Target, Plasmid stabilization system (possibly one domain of it): MQKGMLFLIPYGVMAVNDFKERYTKDFLKDLKKIKSDFSLQERLKSKIQEILKNPYHYKSLRNVLKNRRRTHISSFVLIFEVIDSEGVVAFHVFKHHDEVY
Starting binder, a nanobody of 123 residues: QVQLQESGGGLVQAGGSLRLSCAASGRTDNLVSMGWFRQAPGKEREFVTAINLYFGSTNYADSVKGRFTISRDNAKNTAYLQMNSLKPEDTAVYYCAGNDNGLTSGEEDYQYWGQGTQVTVSS

The two are predicted to dock like this:
Amino acid sequence: MQKGMLFLIPYGVMAVNDFKERYTKDFLKDLKKIKSDFSLQERLKSKIQEILKNPYHYKSLRNVLKNRRRTHISSFVLIFEVIDSEGVVAFHVFKHHDEVY
Amino acid sequence: QVQLQESGGGLVQAGGSLRLSCAASGRTDNLVSMGWFRQAPGKEREFVTAINLYFGSTNYADSVKGRFTISRDNAKNTAYLQMNSLKPEDTAVYYCAGNDNGLTSGEEDYQYWGQGTQVTVSS
């Protein structure tokens, strides 16, 4: 068995396992601000799970070199980064759109 | 920093049950996940299970799926490990672990560790 090598899989089929999650310090600060909003937390949880299964479904931000992508939950923006070499999605921002733009 | 303290270890017959607890103290608002690793004599420490403290998502090693259940009580800053249908091969020192970055099975991603509690499963 070859260590550290992933076999290429046909189009539309990704790696064997879901991506791992990573929360940045900024994202943790954002989460603390919504501690009492259980409805928003449940929607965020569901969205994170969807992202970890298929992060490439979401569009990149303007500068593709940053490899960041975004989506929305109500008026909140969720920004994350796909670190393909580690099999990780890093979550960076969850803020009301007025605080992002 | 964060201190973790396990309790509930002991001797139990095969087929029995045991419940471990891990109480977190200190700067617990930085914890994202808590989990359990175990180390049998002469073997490397291995992942057992973990729970995301914000969302309640869980991850289990294949060897314990269906038998072990992790849960949390955020009001008490405590994680629990319910171990059912115990087997002699579950005998190990069980370590509580915590991190500040996310749900993961990688030992290297955990910064906070308890002292360990012995679980012995006899025939």
């Amino acid at each position: 068995m070859q260590k550290g090598m992933l076999f290429l899989i046909p189009y539309g089929v990704m790696a064997v396992n879901d991506f791992k999650e990573r929360y940045t310090k900024d994202f943790l600060k954002d989460l603390k601000k919504i501690k009492s909003d259980f409805s928003l937390q449940e929607r965020l949880k569901s969205k994170i799970q969807e992202i970890l299964k298929n992060p490439y479904h979401y569009k990149s931000l303007r500068n593709v070199l940053k490899n960041r992508r975004r989506t929305h939950i109500s008026s909140f923006v969720l920004i994350f980064e796909v670190i393909d070499s580690e099999g990780v999605v890093a979550f960076h921002v969850f803020k009301h759109h007025d605080e992002v733009y | 920093q964060v201190q973790l303290q396990e309790s509930g270890g002991g001797l139990v017959q095969a087929g029995g049950s045991l419940r471990l607890s891990c109480a977190a103290s200190g700067r617990t608002d930085n914890l994202v996940s808590m989990g359990w690793f175990r180390q049998a004599p002469g073997k490397e420490r291995e992942f057992v299970t973990a729970i995301n403290l914000y969302f309640g998502s869980t991850n289990y090693a294949d060897s314990v799926k269906g038998r072990f259940t992790i849960s949390r009580d955020n009001a008490k800053n405590t994680a629990y490990l319910q171990m059912n249908s115990l087997k002699p091969e579950d005998t190990a020192v069980y370590y509580c672990a915590g991190n500040d970055n996310g749900l993961t099975s990688g030992e290297e991603d955990y910064q906070y560790w308890g002292q360990g509690t012995q679980v012995t499963v006899s025939s």

Numbering runs straight along each chain as shown, not by an antibody scheme. The structures and the calls on binding both came from a prediction model; nothing here was tested at the bench.

The site on the target combines greasy and charged surface. Leu28, Leu31, Ile34, Leu44 and Ile48 lie in helices, as do Lys32, Gln41, Lys45 and Gln49. Lys20, Glu21, Arg22 and Tyr23 lie in strands, and Lys35 in a loop. Apart from Glu21, every charged residue in that list is positive.

The starting binder met this surface with all three of its variable loops. In CDR1, Asp29 formed a salt bridge with target Lys32, and Val32 packed against Tyr23 and Leu28. In CDR2, Asn52 hydrogen-bonded to Glu21 and Tyr23, Tyr54 lay against Leu28 and Leu31, and Phe55 was buried among Tyr23, Leu31, Leu44, Lys45 and Ile48, with its backbone hydrogen-bonded to Lys45. In CDR3, the backbones of Asn101 and Tyr23 were paired, and Leu103 packed on Glu21 while its backbone hydrogen-bonded to the same residue.

Each variant below was built on the current lead, which at first was the starting binder.

Variant 1: positions 54 and 57

Introduced into the binder, asparagine in place of Tyr54 and methionine in place of Ser57 gave a predicted affinity that was compromised, so the lead did not change. Both positions are in CDR2. Tyr54 had packed on target Leu28 and Leu31; Asn54 kept only Leu31. Met57 did gain packing on Lys45 and Gln49, where Ser57 had made only slight contact. A likely reason is that small, polar asparagine covers greasy leucines less well than tyrosine, though the two replacements were not separated.

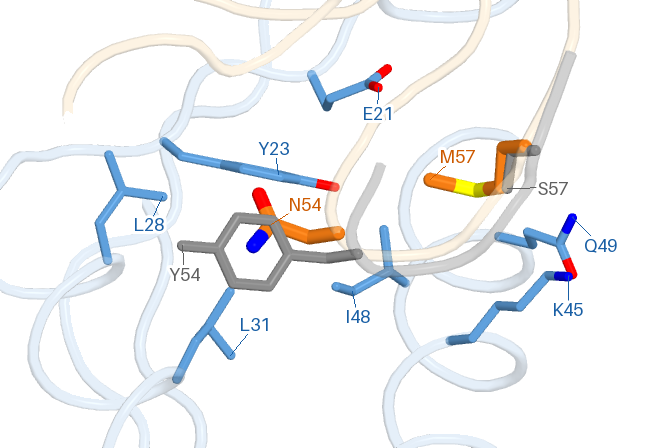
Asparagine in place of Tyr54 and methionine in place of Ser57, with the old side chains gray, the new ones orange, and target residues including Leu28, Leu31, Lys45 and Gln49 blue. The close-ups each come from a single predicted structure, whose polar contacts are dashed; the discussion ignores those that don't recur across predictions.

Variant 2: positions 29 and 52

This one was tagged asparagine in place of Asp29 and tyrosine in place of Asn52; the binder was now predicted to bind the target far less readily, and the lead stayed put. Asp29, in CDR1, had paired with Lys32, and Asn52, in CDR2, had hydrogen-bonded to Glu21 and Tyr23. The model could not settle on a placement for the new pair, so there are no replacement contacts to read. Asparagine has no charge to offer a lysine, which may be part of the loss.

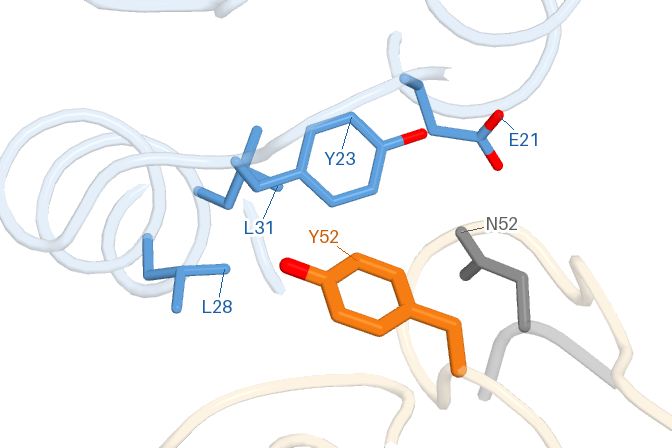
Tyrosine in place of Asn52, near target Glu21, Tyr23, Leu28 and Leu31.

Variant 3: position 55

Here tyrosine in place of Phe55 was predicted to lower binding sharply, and the lead was kept. This was a single replacement, so the effect belongs to it alone. Phe55 was the most buried CDR2 side chain, touching Tyr23, Leu31, Leu44, Lys45 and Ile48 on the target. Tyrosine differs only by a hydroxyl, yet the model lost its grip on the pose. Probably that extra polar group is unwelcome in a largely greasy pocket.

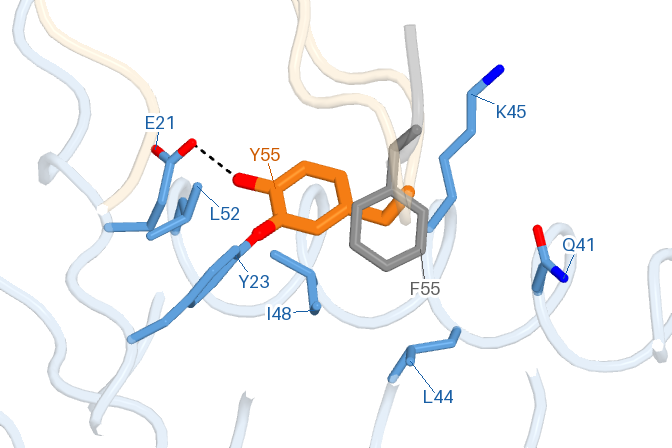
Tyrosine in place of Phe55, with target residues including Tyr23, Leu44, Lys45 and Ile48.

Variant 4: positions 54, 100 and 102

For the variant with proline in place of Tyr54, threonine in place of Asp100 and alanine in place of Gly102, the predicted strength of binding shrank greatly. The lead was unchanged. Tyr54 supplied the packing on Leu28 and Leu31, while Asp100 and Gly102, both in CDR3, had made only passing contact with the target. No reliable pose came back. Proline is smaller than tyrosine and not aromatic, which could have cost leucine contact, but three changes together leave the blame open.

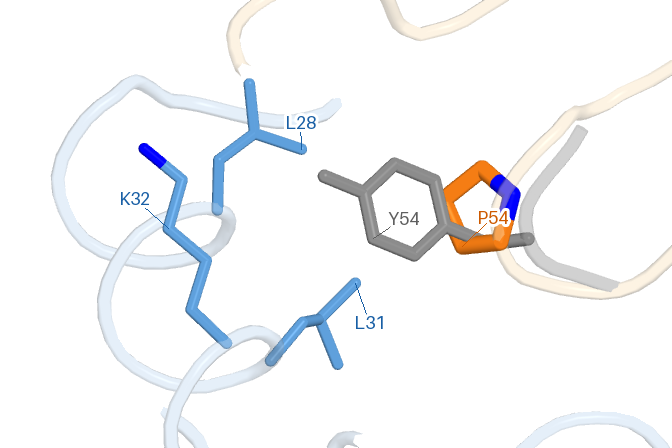
Proline in place of Tyr54, near target Leu28, Leu31 and Lys32.

Variant 5: position 106

When aspartate in place of Gly106 was introduced into the current lead, binding to the target was predicted to improve, and this became the new lead. Gly106, in CDR3, had made no lasting contact. Asp106 formed a salt bridge with target Lys20, a natural match of opposite charges. The modelled salt bridge between Asp29 and Lys32 disappeared at the same time, so the gain came despite a loss elsewhere.

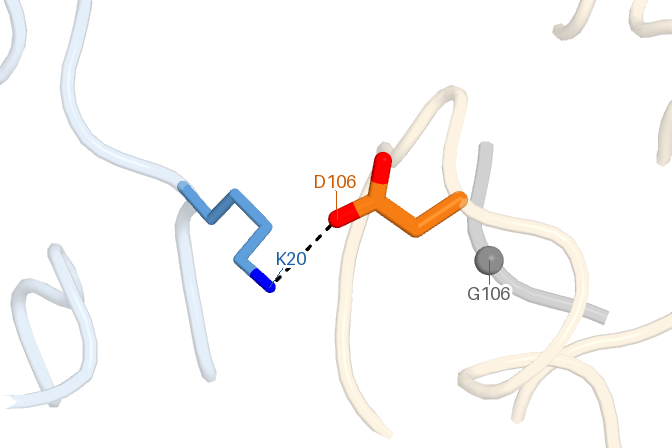
Aspartate in place of Gly106, with target Lys20.

Variant 6: positions 52 and 55

Annotation for glutamate in place of Asn52 with isoleucine in place of Phe55: strongly affinity-reducing, by prediction. The lead carried on unchanged. Asn52 had been hydrogen-bonded to Glu21 and Tyr23, and Phe55 had filled the pocket around Leu31, Leu44 and Ile48. The model offered no trustworthy pose for the pair. Glutamate would bring a negative charge towards Glu21, a plausible source of repulsion, although isoleucine also gave up the aromatic ring.

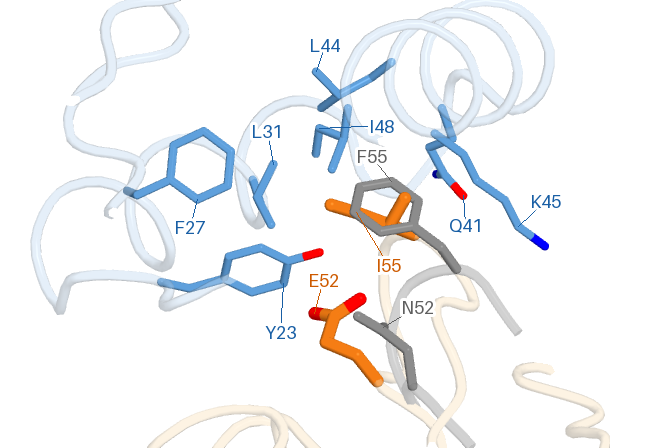
Isoleucine in place of Phe55 and glutamate in place of Asn52, with target residues including Tyr23, Leu31, Leu44 and Ile48.

Variant 7: position 102

Introduced into the binder, lysine in place of Gly102 gave a predicted affinity that was badly compromised, and the lead was retained. Gly102 had only grazed Glu21. Lys102 ended up near target Arg22, positive beside positive, and that repulsion is a reasonable explanation. Around it, Leu103 lost its backbone hydrogen bond to Glu21 and Asp109 its salt bridge with Lys20. The salt bridge between Asp29 and Lys32 returned, without rescuing the prediction.

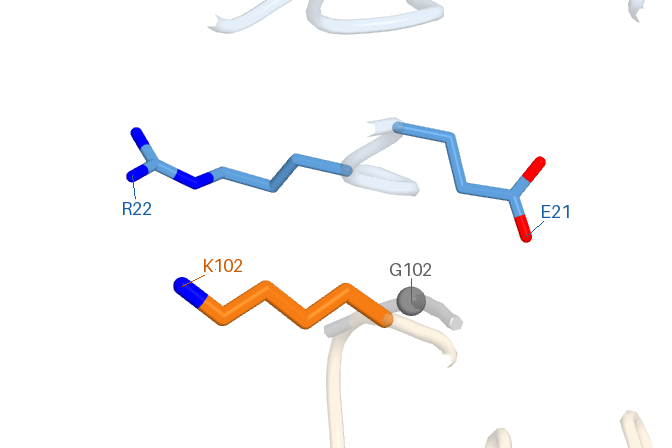
Lysine in place of Gly102, with target Glu21 and Arg22.

Variant 8: position 101

This one was tagged isoleucine in place of Asn101; the binder was now predicted to bind the target less readily, so the lead held. Asn101, in CDR3, had packed on Arg22 and paired backbone to backbone with Tyr23. Ile101 did both of these things too. The contacts therefore do not explain the drop.

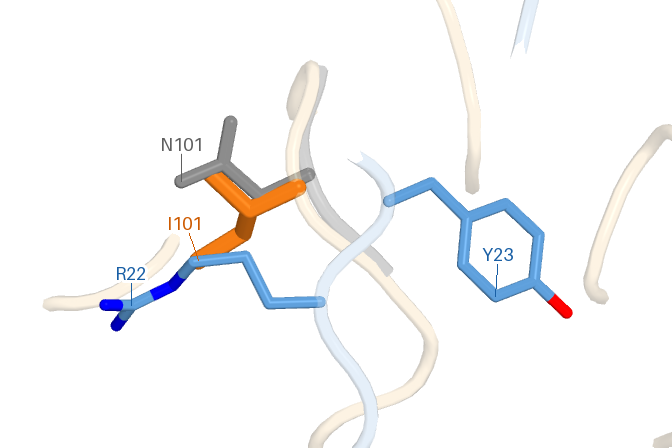
Isoleucine in place of Asn101, with target Arg22 and Tyr23.

Variant 9: positions 52 and 57

Here phenylalanine in place of Asn52 and tyrosine in place of Ser57 were predicted to lower binding severely, leaving the lead as it was. In the lead, Asn52 hydrogen-bonded to Glu21 and Tyr23, and Ser57 to Gln49. Phe52 packed on Tyr23 and Leu28 instead, and Tyr57 on Lys45. The whole pose shifted: Tyr54 moved from Leu28 to Lys32, Val32 came away from Tyr23, and Asn101 lost its backbone pairing. Two bulky rings replacing small polar side chains may have forced that shift.

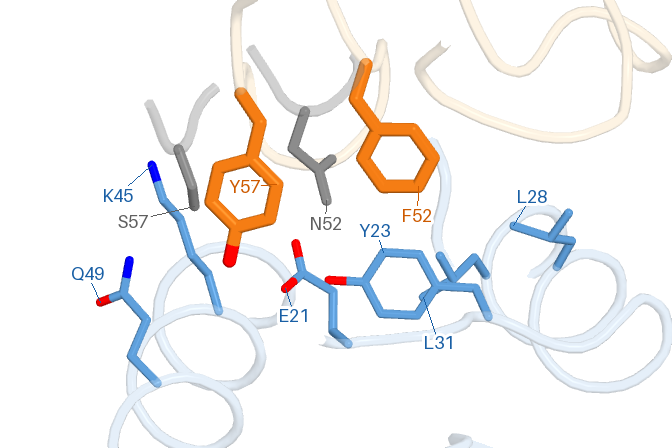
Phenylalanine in place of Asn52 and tyrosine in place of Ser57, with target residues including Glu21, Tyr23, Lys45 and Gln49.

Variant 10: positions 103 and 104

For the variant with arginine in place of Leu103 and tryptophan in place of Thr104, the predicted strength of binding shrank greatly, and the lead stood. Leu103 had packed on Glu21 and hydrogen-bonded to it through its backbone; Thr104 had made slight contact with Lys20. The model found no dependable pose. Arginine could in principle have paired with Glu21, but the site also holds Arg22 and Lys20, so added positive charge is a possible problem.

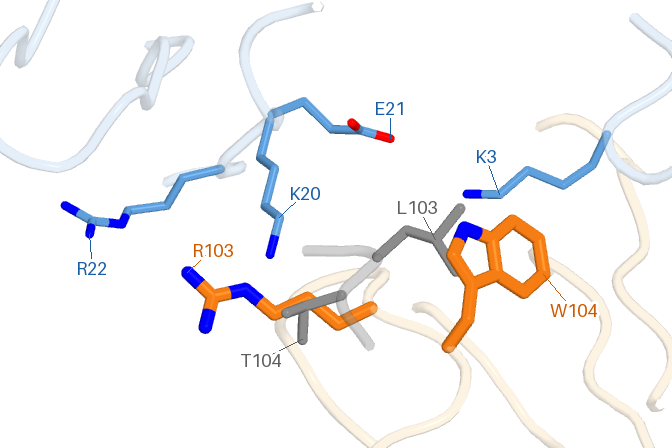
Arginine in place of Leu103 and tryptophan in place of Thr104, with target Lys3, Lys20, Glu21 and Arg22.

Variant 11: positions 32 and 55

When alanine in place of Val32 and alanine in place of Phe55 were introduced into the current lead, binding to the target was predicted to decline steeply. The lead was not replaced. Val32 had rested on Tyr23 and Leu28, and Phe55 had filled its pocket. With both trimmed to a methyl group, the pose became unreliable, most simply because so much greasy packing was removed at once.

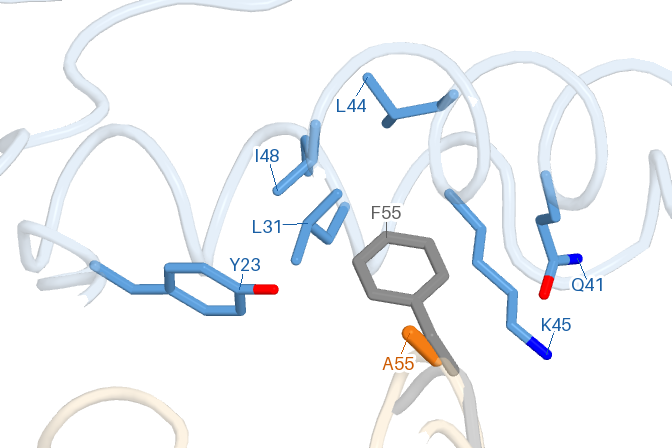
Alanine in place of Phe55, the variant laid onto the earlier design's pose, with target residues including Tyr23, Leu31, Leu44 and Ile48.

Variant 12: positions 56, 102 and 109

Annotation for serine in place of Gly56, aspartate in place of Gly102 and asparagine in place of Asp109: strongly affinity-reducing, by prediction. The lead remained. Asp109 had formed a salt bridge with target Lys20; uncharged Asn109 made no lasting contact, as charge would suggest. Ser56 lost a light touch on Lys45, and Asp102 only brushed Tyr23 and Leu28. The pose also moved, taking Asn52 away from both its hydrogen bonds and Val32 away from Tyr23. Which replacement did the damage cannot be told.

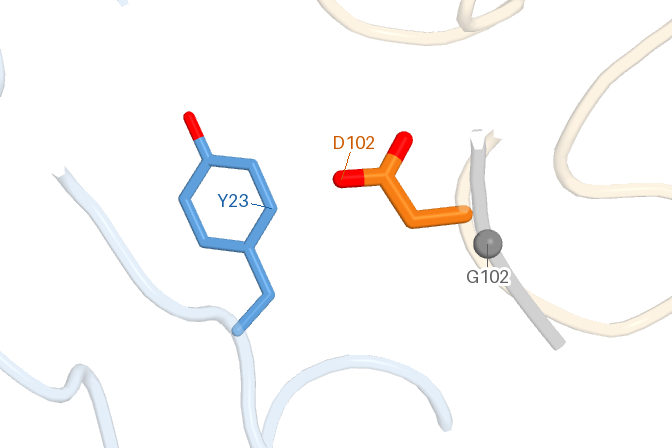
Aspartate in place of Gly102, the old binder laid onto the new pose, with target Tyr23.

Variant 13: positions 52 and 55

Introduced into the binder, arginine in place of Asn52 and tyrosine in place of Phe55 gave a predicted affinity that was severely compromised, and the lead was kept. The losses at stake were Asn52's hydrogen bonds to Glu21 and Tyr23 and Phe55's packing. No clear pose emerged. Tyr55 had already failed alone in the starting binder, so it may account for much of this, and the effect of Arg52 stays hidden.

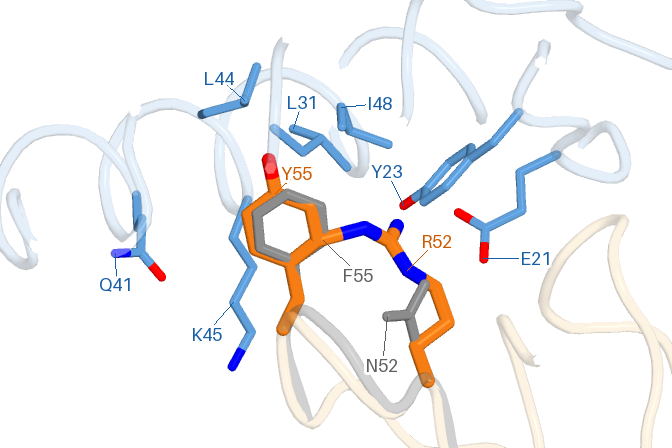
Tyrosine in place of Phe55 and arginine in place of Asn52, the variant laid onto the earlier design's pose, with target residues including Glu21, Tyr23, Leu44 and Lys45.

Variant 14: position 55

This one was tagged tyrosine in place of Phe55, now alone in the lead carrying Asp106; the binder was predicted to bind the target far less readily, and the lead did not move. Phe55 had the same neighbours as in the starting binder, and once more the model could not place the tyrosine version with confidence. The added hydroxyl remains the likeliest culprit.

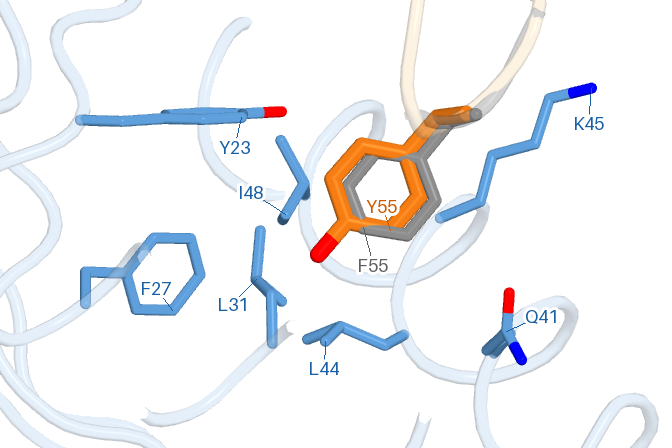
Tyrosine in place of Phe55, the variant laid onto the earlier design's pose, with target residues including Tyr23, Leu31, Leu44 and Ile48.

Variant 15: positions 57 and 101

Here threonine in place of Ser57 and arginine in place of Asn101 were predicted to raise binding, and the pair was carried forward as the new lead. The contacts do not show why. Thr57 merely skimmed Lys45 and Gln49, where Ser57 had hydrogen-bonded to Gln49. Arg101 kept the backbone pairing with Tyr23 but gave up packing on Arg22. Nor can the gain be assigned to either replacement.

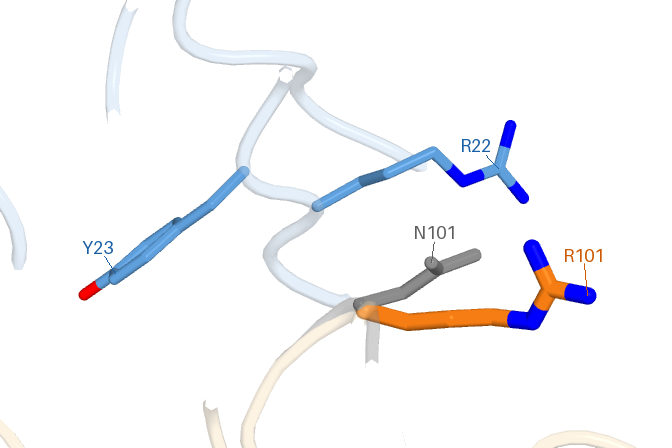
Arginine in place of Asn101, with target Arg22 and Tyr23.

Variant 16: positions 55, 57 and 102

For the variant with histidine in place of Phe55, aspartate in place of Thr57 and phenylalanine in place of Gly102, the predicted strength of binding shrank greatly, so the lead was untouched. Phe55 was still the buried anchor, while Thr57 and Gly102 touched the target only lightly. The pose was not reliable. Histidine is aromatic but more polar than phenylalanine, a poor trade in a greasy pocket, though the other two changes may have contributed.

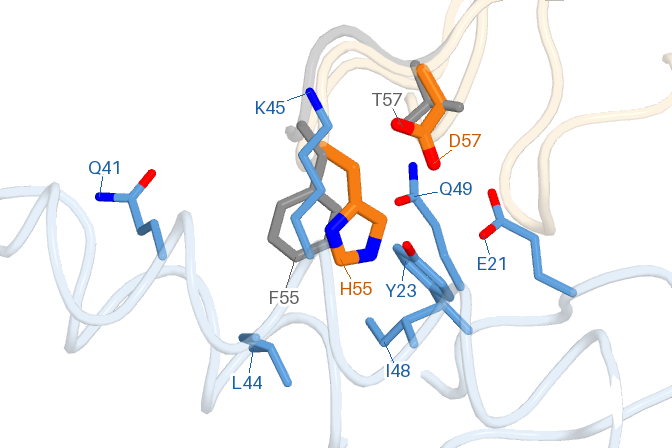
Histidine in place of Phe55 and aspartate in place of Thr57, the variant laid onto the earlier design's pose, with target residues including Tyr23, Leu44, Lys45 and Gln49.

Variant 17: positions 29, 54 and 108

When alanine in place of Asp29, phenylalanine in place of Tyr54 and lysine in place of Glu108 were introduced into the current lead, binding to the target was predicted to improve, and all three were carried forward. Ala29 gave up the salt bridge with Lys32 but hydrogen-bonded to it through its backbone. Phe54 kept Leu31, left Leu28, and added Lys35 and Gln41; Phe55 gained Gln41 as well. Position 108 made no lasting contact before or after. Losing tyrosine's hydroxyl may suit the packing at 54, but no single replacement can claim the gain.

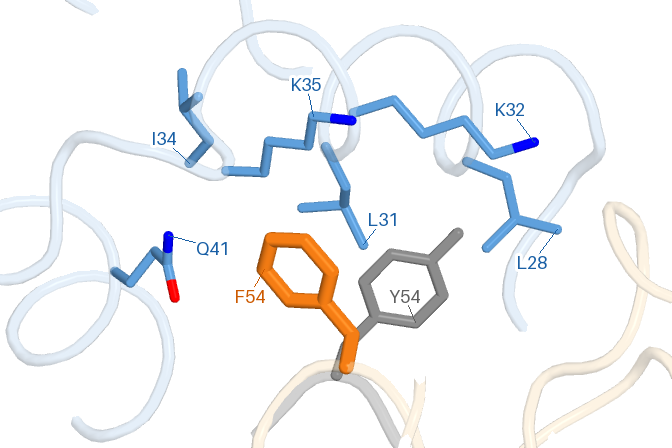
Phenylalanine in place of Tyr54, with target residues including Leu28, Leu31, Lys35 and Gln41.

Variant 18: positions 54, 100 and 109

Annotation for leucine in place of Phe54, glutamine in place of Asp100 and tyrosine in place of Asp109: strongly affinity-reducing, by prediction. The lead survived. Phe54 had packed on Leu31, Lys35 and Gln41, Asp109 had paired with Lys20, and Asp100 had made faint contact with Tyr23. The model gave no firm pose. Tyrosine cannot replace aspartate's negative charge opposite Lys20, which may have mattered alongside the lost ring at 54.

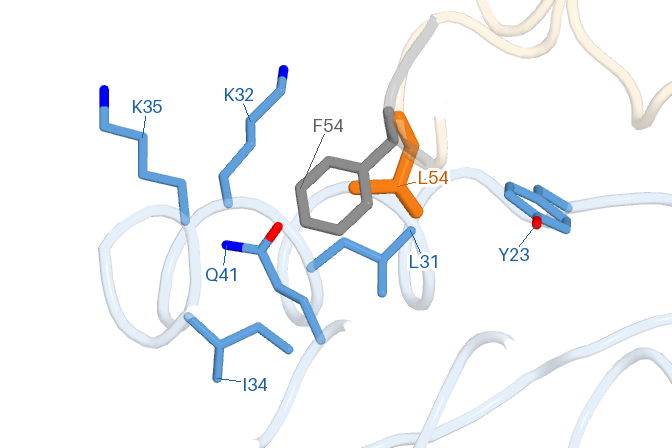
Leucine in place of Phe54, the variant laid onto the earlier design's pose, with target residues including Leu31, Lys35 and Gln41.

Variant 19: positions 30, 32 and 104

Introduced into the binder, glutamine in place of Asn30, phenylalanine in place of Val32 and serine in place of Thr104 gave a predicted affinity that was heavily compromised, and the lead was kept. Phe32 held Leu28 and reached Lys32 but lost Tyr23. Gln30 and Ser104 dropped the slight contacts their predecessors had made with Leu28 and Lys20. Elsewhere, Ala29's backbone hydrogen bond, Phe55's contact with Gln41 and Asp106's salt bridge all vanished, while Leu103 regained packing on Glu21. The larger ring at 32 may have disturbed the fit, but the three changes were never separated.

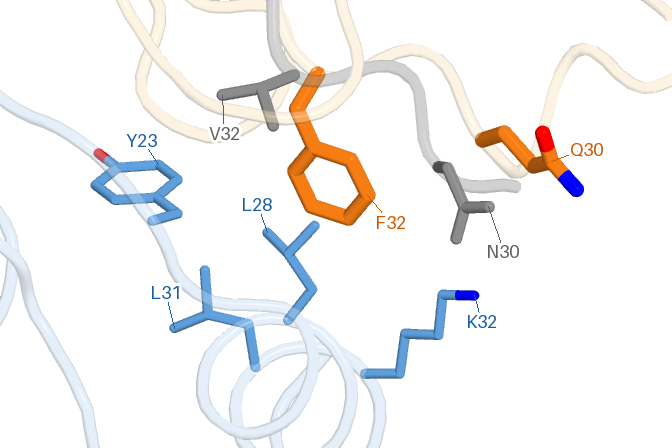
Phenylalanine in place of Val32 and glutamine in place of Asn30, with target Tyr23, Leu28, Leu31 and Lys32.

Where it ended up

The best design overall was the lead set by variant 17, predicted to bind far better than the starting binder. It carries Ala29, Phe54, Thr57, Arg101, Asp106 and Lys108.
Final binder: QVQLQESGGGLVQAGGSLRLSCAASGRTANLVSMGWFRQAPGKEREFVTAINLFFGTTNYADSVKGRFTISRDNAKNTAYLQMNSLKPEDTAVYYCAGNDRGLTSDEKDYQYWGQGTQVTVSS

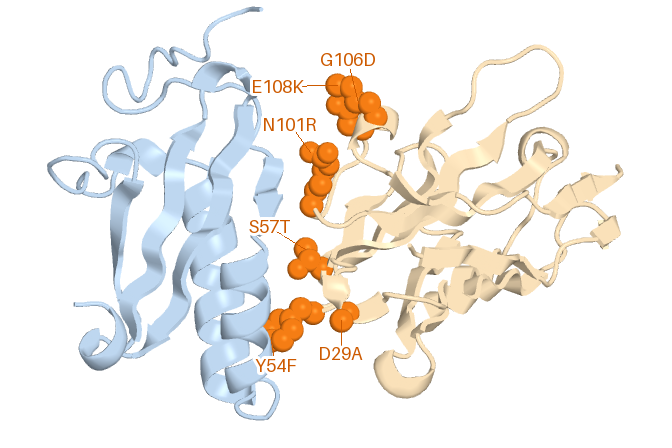
The whole final complex, target pale blue and binder pale orange, with the side chains that differ from the start shown as orange spheres.

What this target wants from a binder

The predictions favor phenylalanine at 55 above all. It fills the pocket formed by Tyr23, Leu31, Leu44, Lys45 and Ile48, and tyrosine alone failed there twice; isoleucine, alanine and histidine failed in combinations. At 54 they favor an aromatic side chain against Leu31, with phenylalanine part of a successful set, while asparagine, proline and leucine all sat in losing ones.

Asn52 is best left alone: tyrosine, glutamate, phenylalanine and arginine each appeared in a losing combination. Val32 looks similar, since neither alanine nor phenylalanine came through, though neither was tried by itself.

In CDR3, negative charge suits Lys20. Asp106 earned that on its own, and Asp109 makes the same kind of pairing; both variants that removed it lost, alongside other changes. Gly102 should stay small and uncharged: lysine failed alone, and alanine, aspartate and phenylalanine failed in company. Leu103 is also worth keeping, on the thinner evidence of one paired change.

Some positions are less clear. Arginine at 101 was in a winning pair despite lying near Arg22, whereas isoleucine lost alone, so positive charge is not ruled out everywhere. Threonine at 57 belonged to that same pair; methionine, tyrosine and aspartate there were all in losing variants. At 29, the salt bridge with Lys32 seems dispensable, since alanine was part of a winning set.